# Recognition of ribosomal protein uL18 by a helical minibinder

The starting design was a helical minibinder of 89 residues for which modelling found no reliable resting place on its target, large ribosomal subunit protein uL18. Every structure described here, and every gain or loss in binding, was computed rather than measured.

Target sequence: MSTKSRESQRVARHRRVRKKVRGVPERPRLAVFRSLRHISAQVIDDVSGKTLCAVTTASKEFRAAHPDAGNVQAAAKAGELIGKRMKEAGISAVVFDRGGYLYHGRVKAFAEGAREAGIEF

Starting binder: SINAFIDFVAFMFGLDSSKELREALEAVREAIENGKKDDPDKTVDRIFRIFETLAELSKNEEEYEDLREMLQQFFRRNRKEFKAAIEAQ

Structure prediction before any mutation:
């Protein structure tokens, strides 16, 4: 007997296909990474392979302004900050890559912060 | 791409212009060049270990395990892209 079922393998392939997200210069990819205490994100032009801007709640500057970086309020501020950085770089629309995280908690707060800064996705 | 990864890691650790960051970036470049002759999976693992070591040397001790976890997630999500970039060199 196989150690993996055909159904399990089929589900894994479908999830990989559905999770494939690519950005282009006019609509780059906003990729989010989350740990226990921090959230980080980068805006990537997948054609050139360049990071156009980024944010992390782990930076000294961010922690100085937001000593508790692991809550939803800090995530919202990080979202607002990356949104402002995107606008300053001439970026108004992205493809959101939540990296398999559920859309709630800090990830949702981050996304809403970016939308409040005027970023479309 | 490798450049987008390097930019993100440098930003995440706040090491934009440090000597340690420049040395780590040079070690990454060397690992990529050697990786043309080796297994790409081993090269990605070596790159991860270079930045894991940088995290230790940066002495960001109160946040070390959390940042290490985020590095692991970054490498897992981007492993395929890193392998392709190494192979394209």
């Amino acid at each position: 007997m196989s150690t993996k079922s055909r159904e399990s393998q089929r589900v894994a392939r479908h999830r990989r296909v559905r999770k494939k997200v690519r950005g282009v210069p006019e609509r780059p990819r906003l990729a989010v990474f989350r740990s226990l205490r921090h959230i980080s994100a980068q805006v990537i032009d997948d054609v050139s392979g360049k990071t156009l801007c980024a944010v992390t709640t782990a930076s000294k500057e961010f922690r100085a302004a937001h000593p508790d970086a692991g809550n939803v309020q800090a995530a919202a501020k990080a979202g607002e900050l990356i949104g402002k950085r995107m606008k300053e770089a001439g970026i108004s629309a992205v493809v959101f890559d939540r990296g398999g995280y559920l859309y709630h908690g800090r990830v949702k707060a981050f996304a809403e912060g970016a939308r409040e800064a005027g970023i479309e996705f | 791409s490798i450049n987008a990864f390097i930019d993100f890691v440098a930003f995440m650790f706040g090491l934009d212009s440090s000597k340690e960051l420049r040395e780590a970036l040079e070690a990454v470049r060397e690992a990529i060049e050697n990786g043309k002759k080796d297994d790409p999976d081993k090269t990605v693992d070596r790159i991860f270990r270079i930045f894991e070591t940088l995290a230790e040397l940066s002495k960001n001790e109160e946040e070390y395990e959390d940042l290490r976890e985020m590095l692991q997630q970054f490498f897992r999500r981007n492993r395929k892209e890193f392998k392709a970039a190494i192979e394209a060199q």

Each round made one or two substitutions in the parent, the best binder up to that point, and compared the result with it.

## The binder's helical framework

Round 1 combined Asn34Glu in helix 2 with Arg77Glu in helix 4 and was predicted to diminish binding. Both substitutions added negative charge, but neither parent nor variant docked convincingly, so no contact could explain the result. The starting design remained the parent.

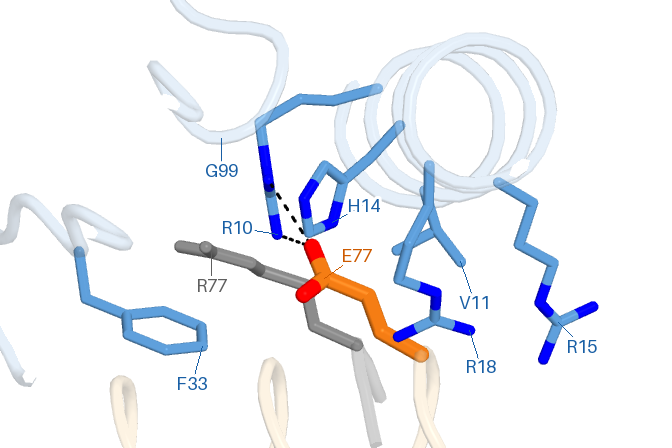
Arg77Glu near target Arg15, Arg18 and Phe33, with the old side chain gray, the new one orange and target residues blue. Here and below, any dashes link polar atoms that lie close in one sampled model; the text counts only contacts that most of the models share.

Round 2 paired Met12Trp in helix 1 with Glu62Pro in helix 4, and the predicted effect was negative. Tryptophan demands more room than methionine and proline can disrupt a helix, but with placement still uncertain, neither could be blamed. Both were dropped.

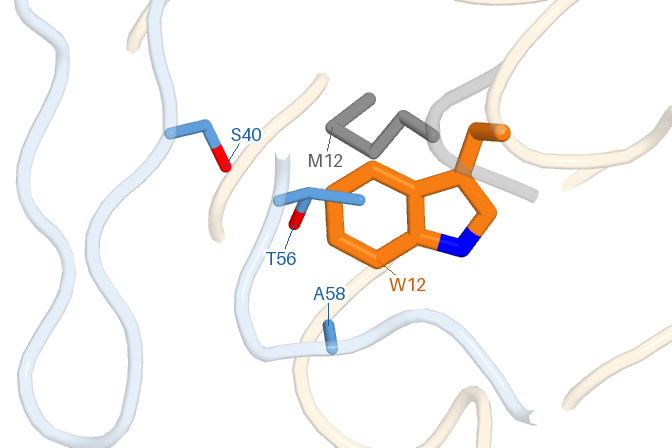
Met12Trp beside target Ser40, Thr56 and Ala58.

Asp7Leu in helix 1 and Asp66Asn in helix 4, tested in round 3, were predicted to diminish binding and were set aside. Each removed a carboxylate, though there was still no dependable interface against which to interpret the loss.

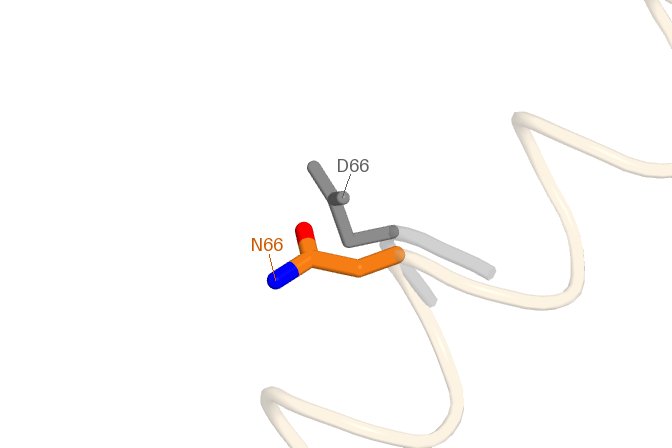
Asp66Asn, with the old binder laid onto the new pose and no target residue close enough to draw.

Round 4 made Asp7Glu alone, which was predicted to boost binding greatly and gave a new parent. The binder now had a credible placement, yet Glu7 made no persistent contact with the target. Glutamate keeps the charge and suits a helix better than aspartate, so it may have steadied helix 1. The contacts themselves offered no explanation.

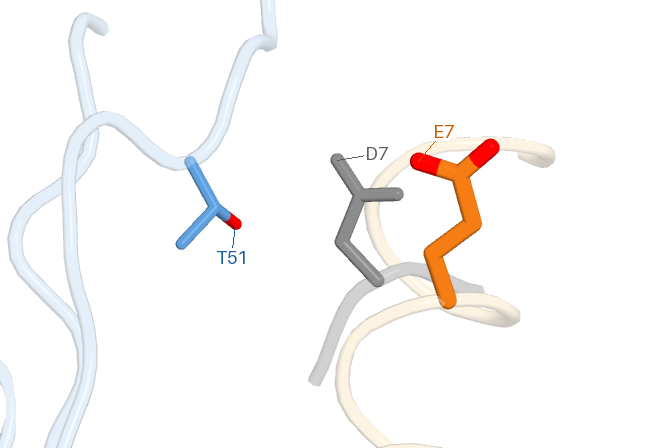
Asp7Glu with target Thr51.

## Helix 4 and the target's charged surface

Round 5 brought together Ser17Glu, in the loop after helix 1, and Glu81Arg in helix 4, with a positive predicted effect. Position 17 had no lasting target contact in either form. Arg81, unlike the glutamate it replaced, formed a salt bridge with target Asp46, although it also approached the like-charged target Arg29. Binder Ala4 and Phe5 newly rested against target Lys50 and Ile44, respectively. The bridge was a plausible contributor, but the substitutions were not tested apart, and both were carried forward.

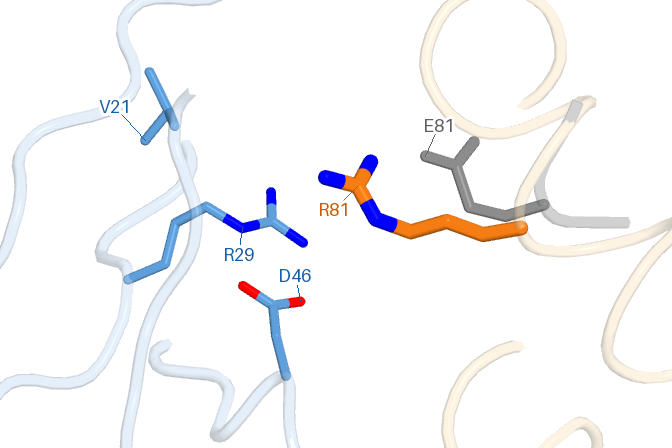
Glu81Arg among target Val21, Arg29 and Asp46.

In round 6, Glu62Gln and Asp66Lys, both in helix 4, were predicted to diminish binding sharply. In the parent, Glu62 formed a salt bridge with target Arg37, while Asp66 hydrogen-bonded to target Ser35 and the backbone of Leu36 and Arg37. The variant had no reliable placement and was discarded. Neutralizing one acid and reversing the other's charge probably spoiled the match to this basic loop.

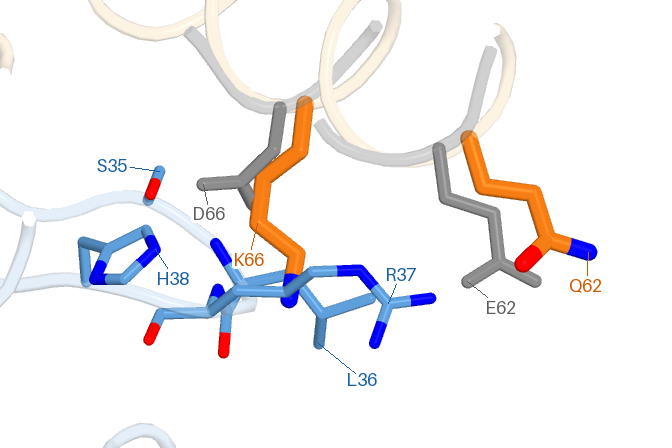
Asp66Lys and Glu62Gln laid onto the parent's pose, beside target Ser35, Leu36, Arg37 and His38.

Round 7 tested Glu62Pro with Asn78Asp, also in helix 4. The predicted effect was strongly negative, and the parent stood. Proline could not replace the salt bridge to target Arg37, while Asn78 had only grazed target Arg29 and Phe33. The docking became uncertain, and the loss could not be divided between the two substitutions.

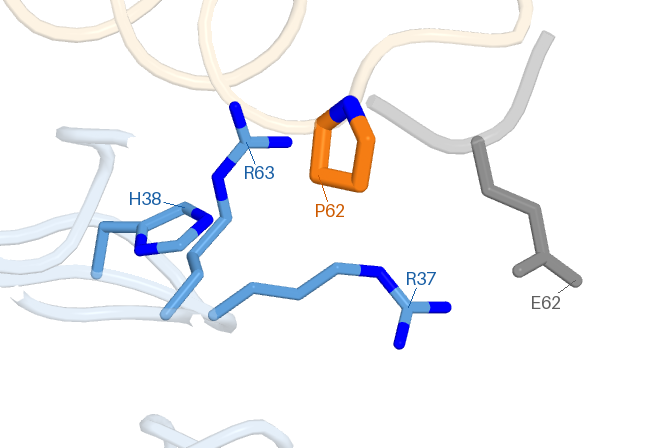
Glu62Pro laid onto the parent's pose, near target Arg37, His38 and Arg63.

Glu63Lys, the sole substitution in round 8, was predicted to diminish binding and was not kept. Binder Glu63 in helix 4 had hydrogen-bonded to target His38. The lysine lost that bond and placed a positive charge near target Arg63. Farther away, binder Ser1, Ala4 and Phe5 lost their hold on the target's strands.

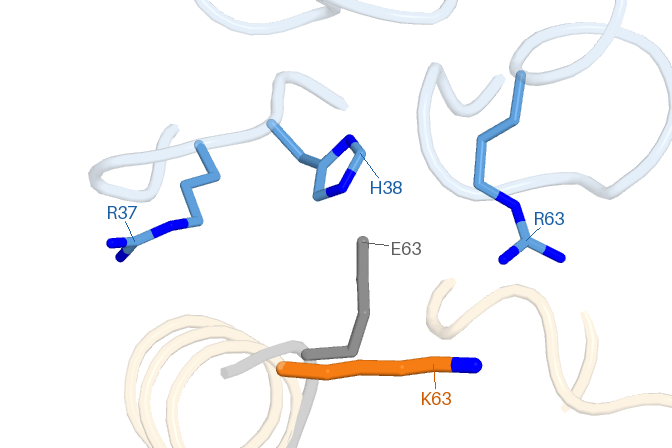
Glu63Lys facing target Arg37, His38 and Arg63.

Round 9 repeated Glu63Lys alongside the loop substitution Asp16Thr, for a negative predicted effect that left the parent in place. Thr16 gave up the aspartate's salt bridge to target Lys60, and binder Met70 lost touch with target Arg34. This time Lys63 made no lasting contact. The feature common to both lysine variants was thus the missing bond to target His38, suggesting that repulsion was not the whole story.

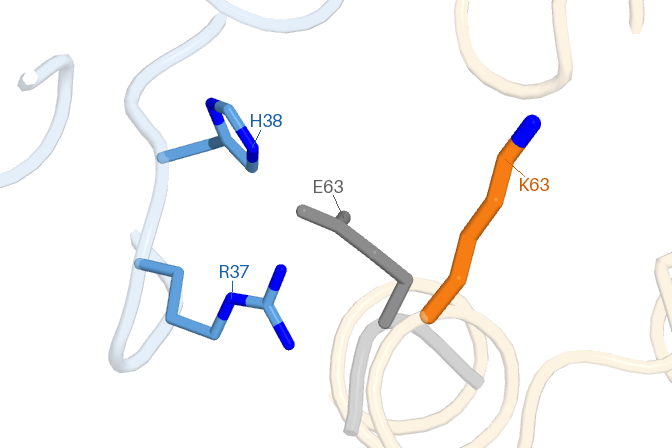
Glu63Lys with target Arg37 and His38.

Round 10 joined Phe11Leu in helix 1 to Arg81Gln, and the pair was predicted to diminish binding. Phe11 had lain across target Ala54, Val55 and Thr56, whereas the smaller leucine missed Val55. Gln81 only brushed target Arg29, relieving the like-charge encounter but forfeiting the salt bridge to target Asp46. Either loss could have mattered, and neither substitution was retained.

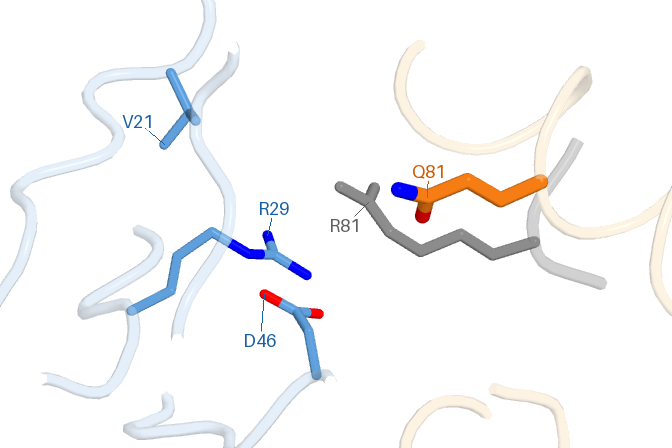
Arg81Gln among target Val21, Arg29 and Asp46.

Round 11 examined Asp66Leu by itself. The predicted effect was large and negative, so the aspartate stayed. Leucine could form none of its hydrogen bonds to the target loop from Ser35 to Arg37, and the binder no longer settled in a dependable position. Together with the earlier asparagine and lysine variants, this suggested that the site favored a carboxylate, which can accept hydrogen bonds while complementing a nearby arginine.

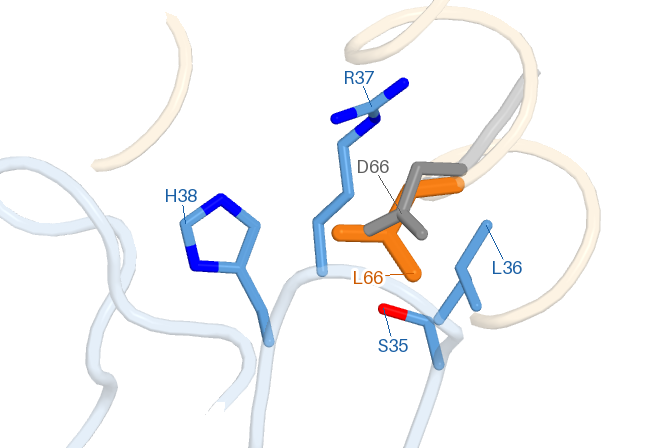
Asp66Leu laid onto the parent's pose, against target Ser35, Leu36, Arg37 and His38.

## The target's strands and the binder behind them

Ala4Asn in helix 1 and Phe74Tyr in helix 4 made up round 12. They were predicted to boost binding, and both entered the parent. Where Ala4 had simply leaned on target Lys50, Asn4 hydrogen-bonded to the backbone of target Thr51. Tyr74 preserved the ring's contact with target Phe33. Binder Arg81 also gained contact with target Ile44 and a bond to the Gly49 backbone.

These gains apparently outweighed contacts lost by binder Ser1, Phe5 and Phe8, and the approach of binder Lys80 to the like-charged target Lys20. Neither substitution could be credited alone.

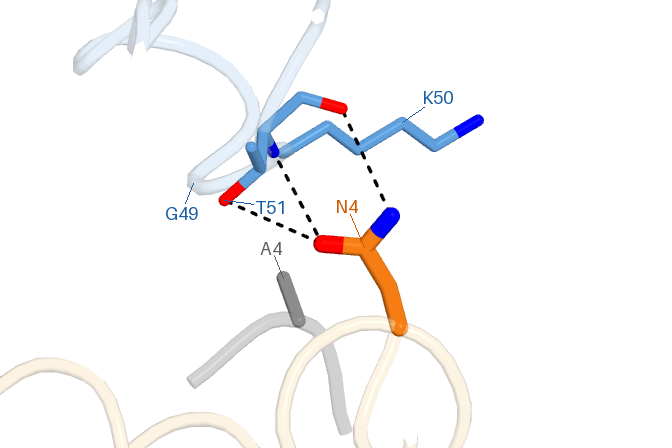
Ala4Asn beside target Gly49, Lys50 and Thr51.

Round 13 introduced Gln73Tyr and Tyr74Asn in helix 4, which were predicted to diminish binding severely and were abandoned. Gln73 had hydrogen-bonded to target Tyr101 and the backbone of target Arg34, and Tyr74 had rested against target Phe33. The variant found no trustworthy placement. Moving the ring one position probably disturbed both the polar and the aromatic fit.

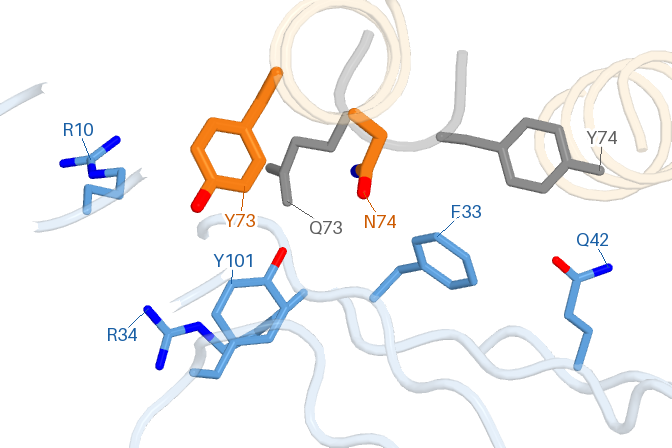
Gln73Tyr and Tyr74Asn near target Phe33, Arg34, Gln42 and Tyr101.

For Leu25Val in helix 2, in round 14, the predicted effect was positive, and the variant became the parent. Neither side chain held a contact with the target. Binder Arg81 was no longer close to target Arg29, so a small repacking within the binder may have eased repulsion, although that link was only an inference.

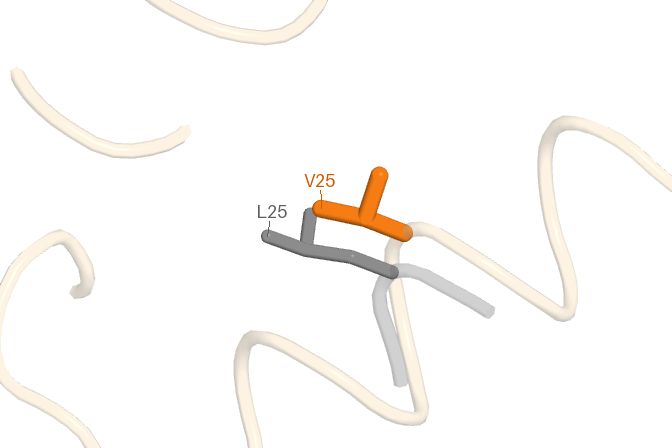
Leu25Val, with no target residue close enough to draw.

Round 15 made Arg77Tyr, which was predicted to diminish binding greatly and was not adopted. Arg77 had lain against target Phe33 and Gly99, hydrogen-bonded to the Val32 backbone and formed a salt bridge with Asp97. Tyrosine kept the packing and hydrogen-bonded to Asp97, but lost the charge pairing and the backbone bond. Binder Asn4 and Phe8 also changed partners. Filling the space was apparently insufficient without arginine's charge and hydrogen-bond donors.

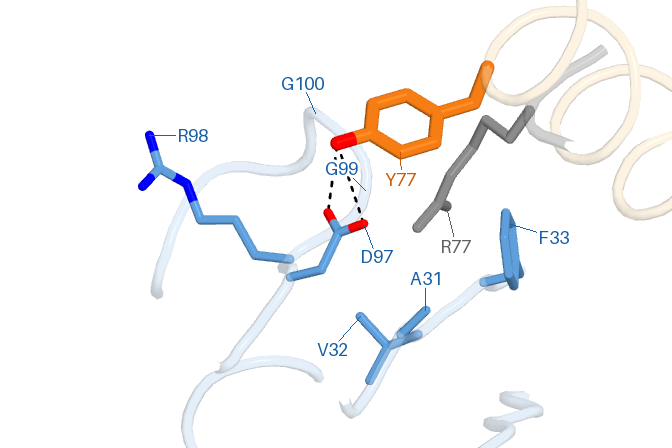
Arg77Tyr among target Val32, Phe33, Asp97 and Gly99.

Round 16 coupled Ile32Val in helix 2 with Asn78Thr, and the predicted effect was strongly negative, leaving the parent unchanged. Ile32 had no persistent target contact, and Asn78 only skimmed target Phe33, Gln42 and Ile44. Those sparse contacts did not explain why the variant failed to dock reliably.

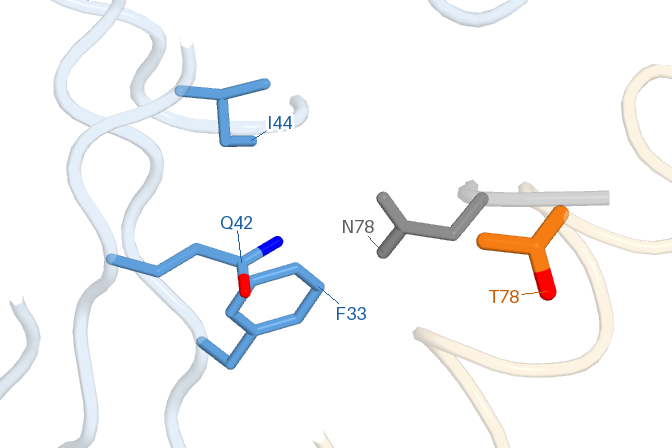
Asn78Thr laid onto the parent's pose, near target Phe33, Gln42 and Ile44.

## The loop after helix 1 and the middle helices

The loop substitution Gly14Pro, in round 17, was predicted to diminish binding steeply and was discarded. Gly14 had lightly touched target Ala58, while proline made no lasting contact. The whole binder shifted: Asn4 left target Lys50 and Thr51, Phe8 traded target Thr51 for Gln42, and helix 4 made new contacts with target Leu36 and His38. Proline may have forbidden a backbone turn that glycine allowed.

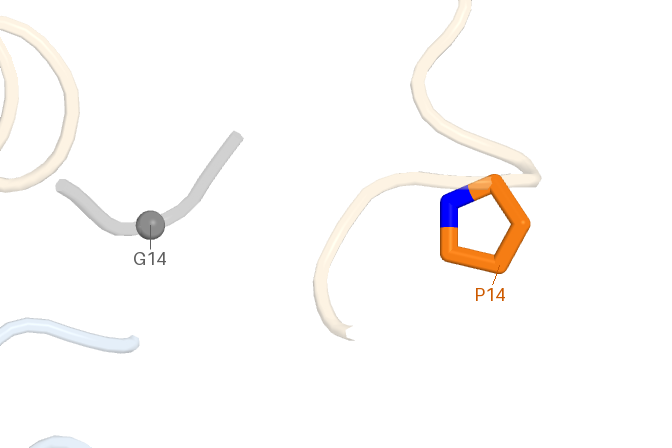
Gly14Pro, with the old binder laid onto the new pose and no target residue close enough to draw.

Round 18 tried Glu33Arg in helix 2, with a negative predicted effect, and the glutamate was retained. Neither residue engaged the target. Binder Phe8 nevertheless moved from target Thr51 and Cys53 to Phe33, Ala41 and Gln42, and binder Met12 lost target Phe33. Any influence of the charge reversal was presumably indirect.

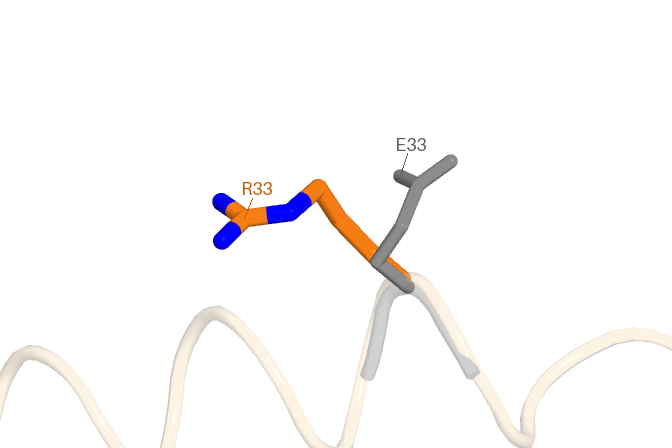
Glu33Arg, with the old binder laid onto the new pose and no target residue close enough to draw.

In round 19, Phe48Tyr in helix 3 was predicted to diminish binding and was not carried forward. Position 48 had no enduring target contact before or after, yet binder Phe8 and Met12 rearranged as in the previous round. The added hydroxyl might have disturbed internal packing, but the contacts did not establish a cause.

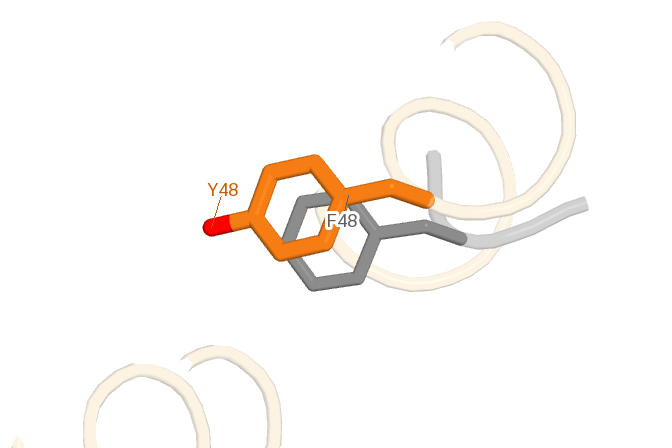
Phe48Tyr, with no target residue close enough to draw.

## The assembled interface

The best design overall came from round 14 and carried Ala4Asn, Asp7Glu, Ser17Glu, Leu25Val, Phe74Tyr and Glu81Arg. It was predicted to bind far better than the start, through a confidently modelled interface built mainly from helices 1 and 4.

Final binder: SINNFIEFVAFMFGLDESKELREAVEAVREAIENGKKDDPDKTVDRIFRIFETLAELSKNEEEYEDLREMLQQYFRRNRKRFKAAIEAQ

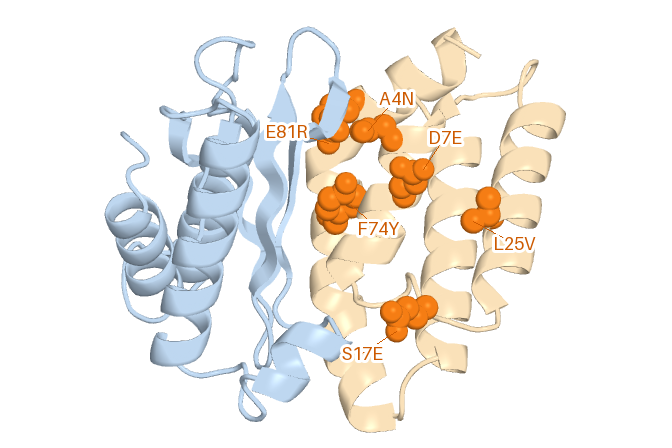
The final complex, with the target pale blue, the binder pale orange and side chains that differ from the start as orange spheres.

## What uL18 asks of a binder

The predictions favored hydrophobic side chains over the target's strands. Binder Phe8 covered target Thr51, Cys53 and Ala54, with Phe11 alongside on Ala54 to Thr56. Binder Met12, Met70 and Tyr74 gathered around target Phe33, and Tyr74 also hydrogen-bonded to target Gln42. Polar residues bordered this patch, with binder Asn4 bonding to the target's Thr51 backbone and binder Gln73 to target Tyr101.

Along helix 4, the favored charge depended on position. Acids suited one end: Glu62 paired with target Arg37, Glu63 with target Arg63, and Asp66 bonded to the target's Ser35 loop. Arginines suited the other: Arg77 paired with target Asp97, while Arg81 finally lay against target Ile44 and bonded to target Gly49 and Thr51. Single substitutions gave the clearest support for Glu63, Asp66 and Arg77.

The predictions argued against removing those acids, exchanging Arg77 for an aromatic ring or putting proline at position 14. Binder residues without target contacts mattered too, with glutamate preferred at 7 and 33, valine at 25 and phenylalanine at 48, perhaps because they helped hold the binding helices in position.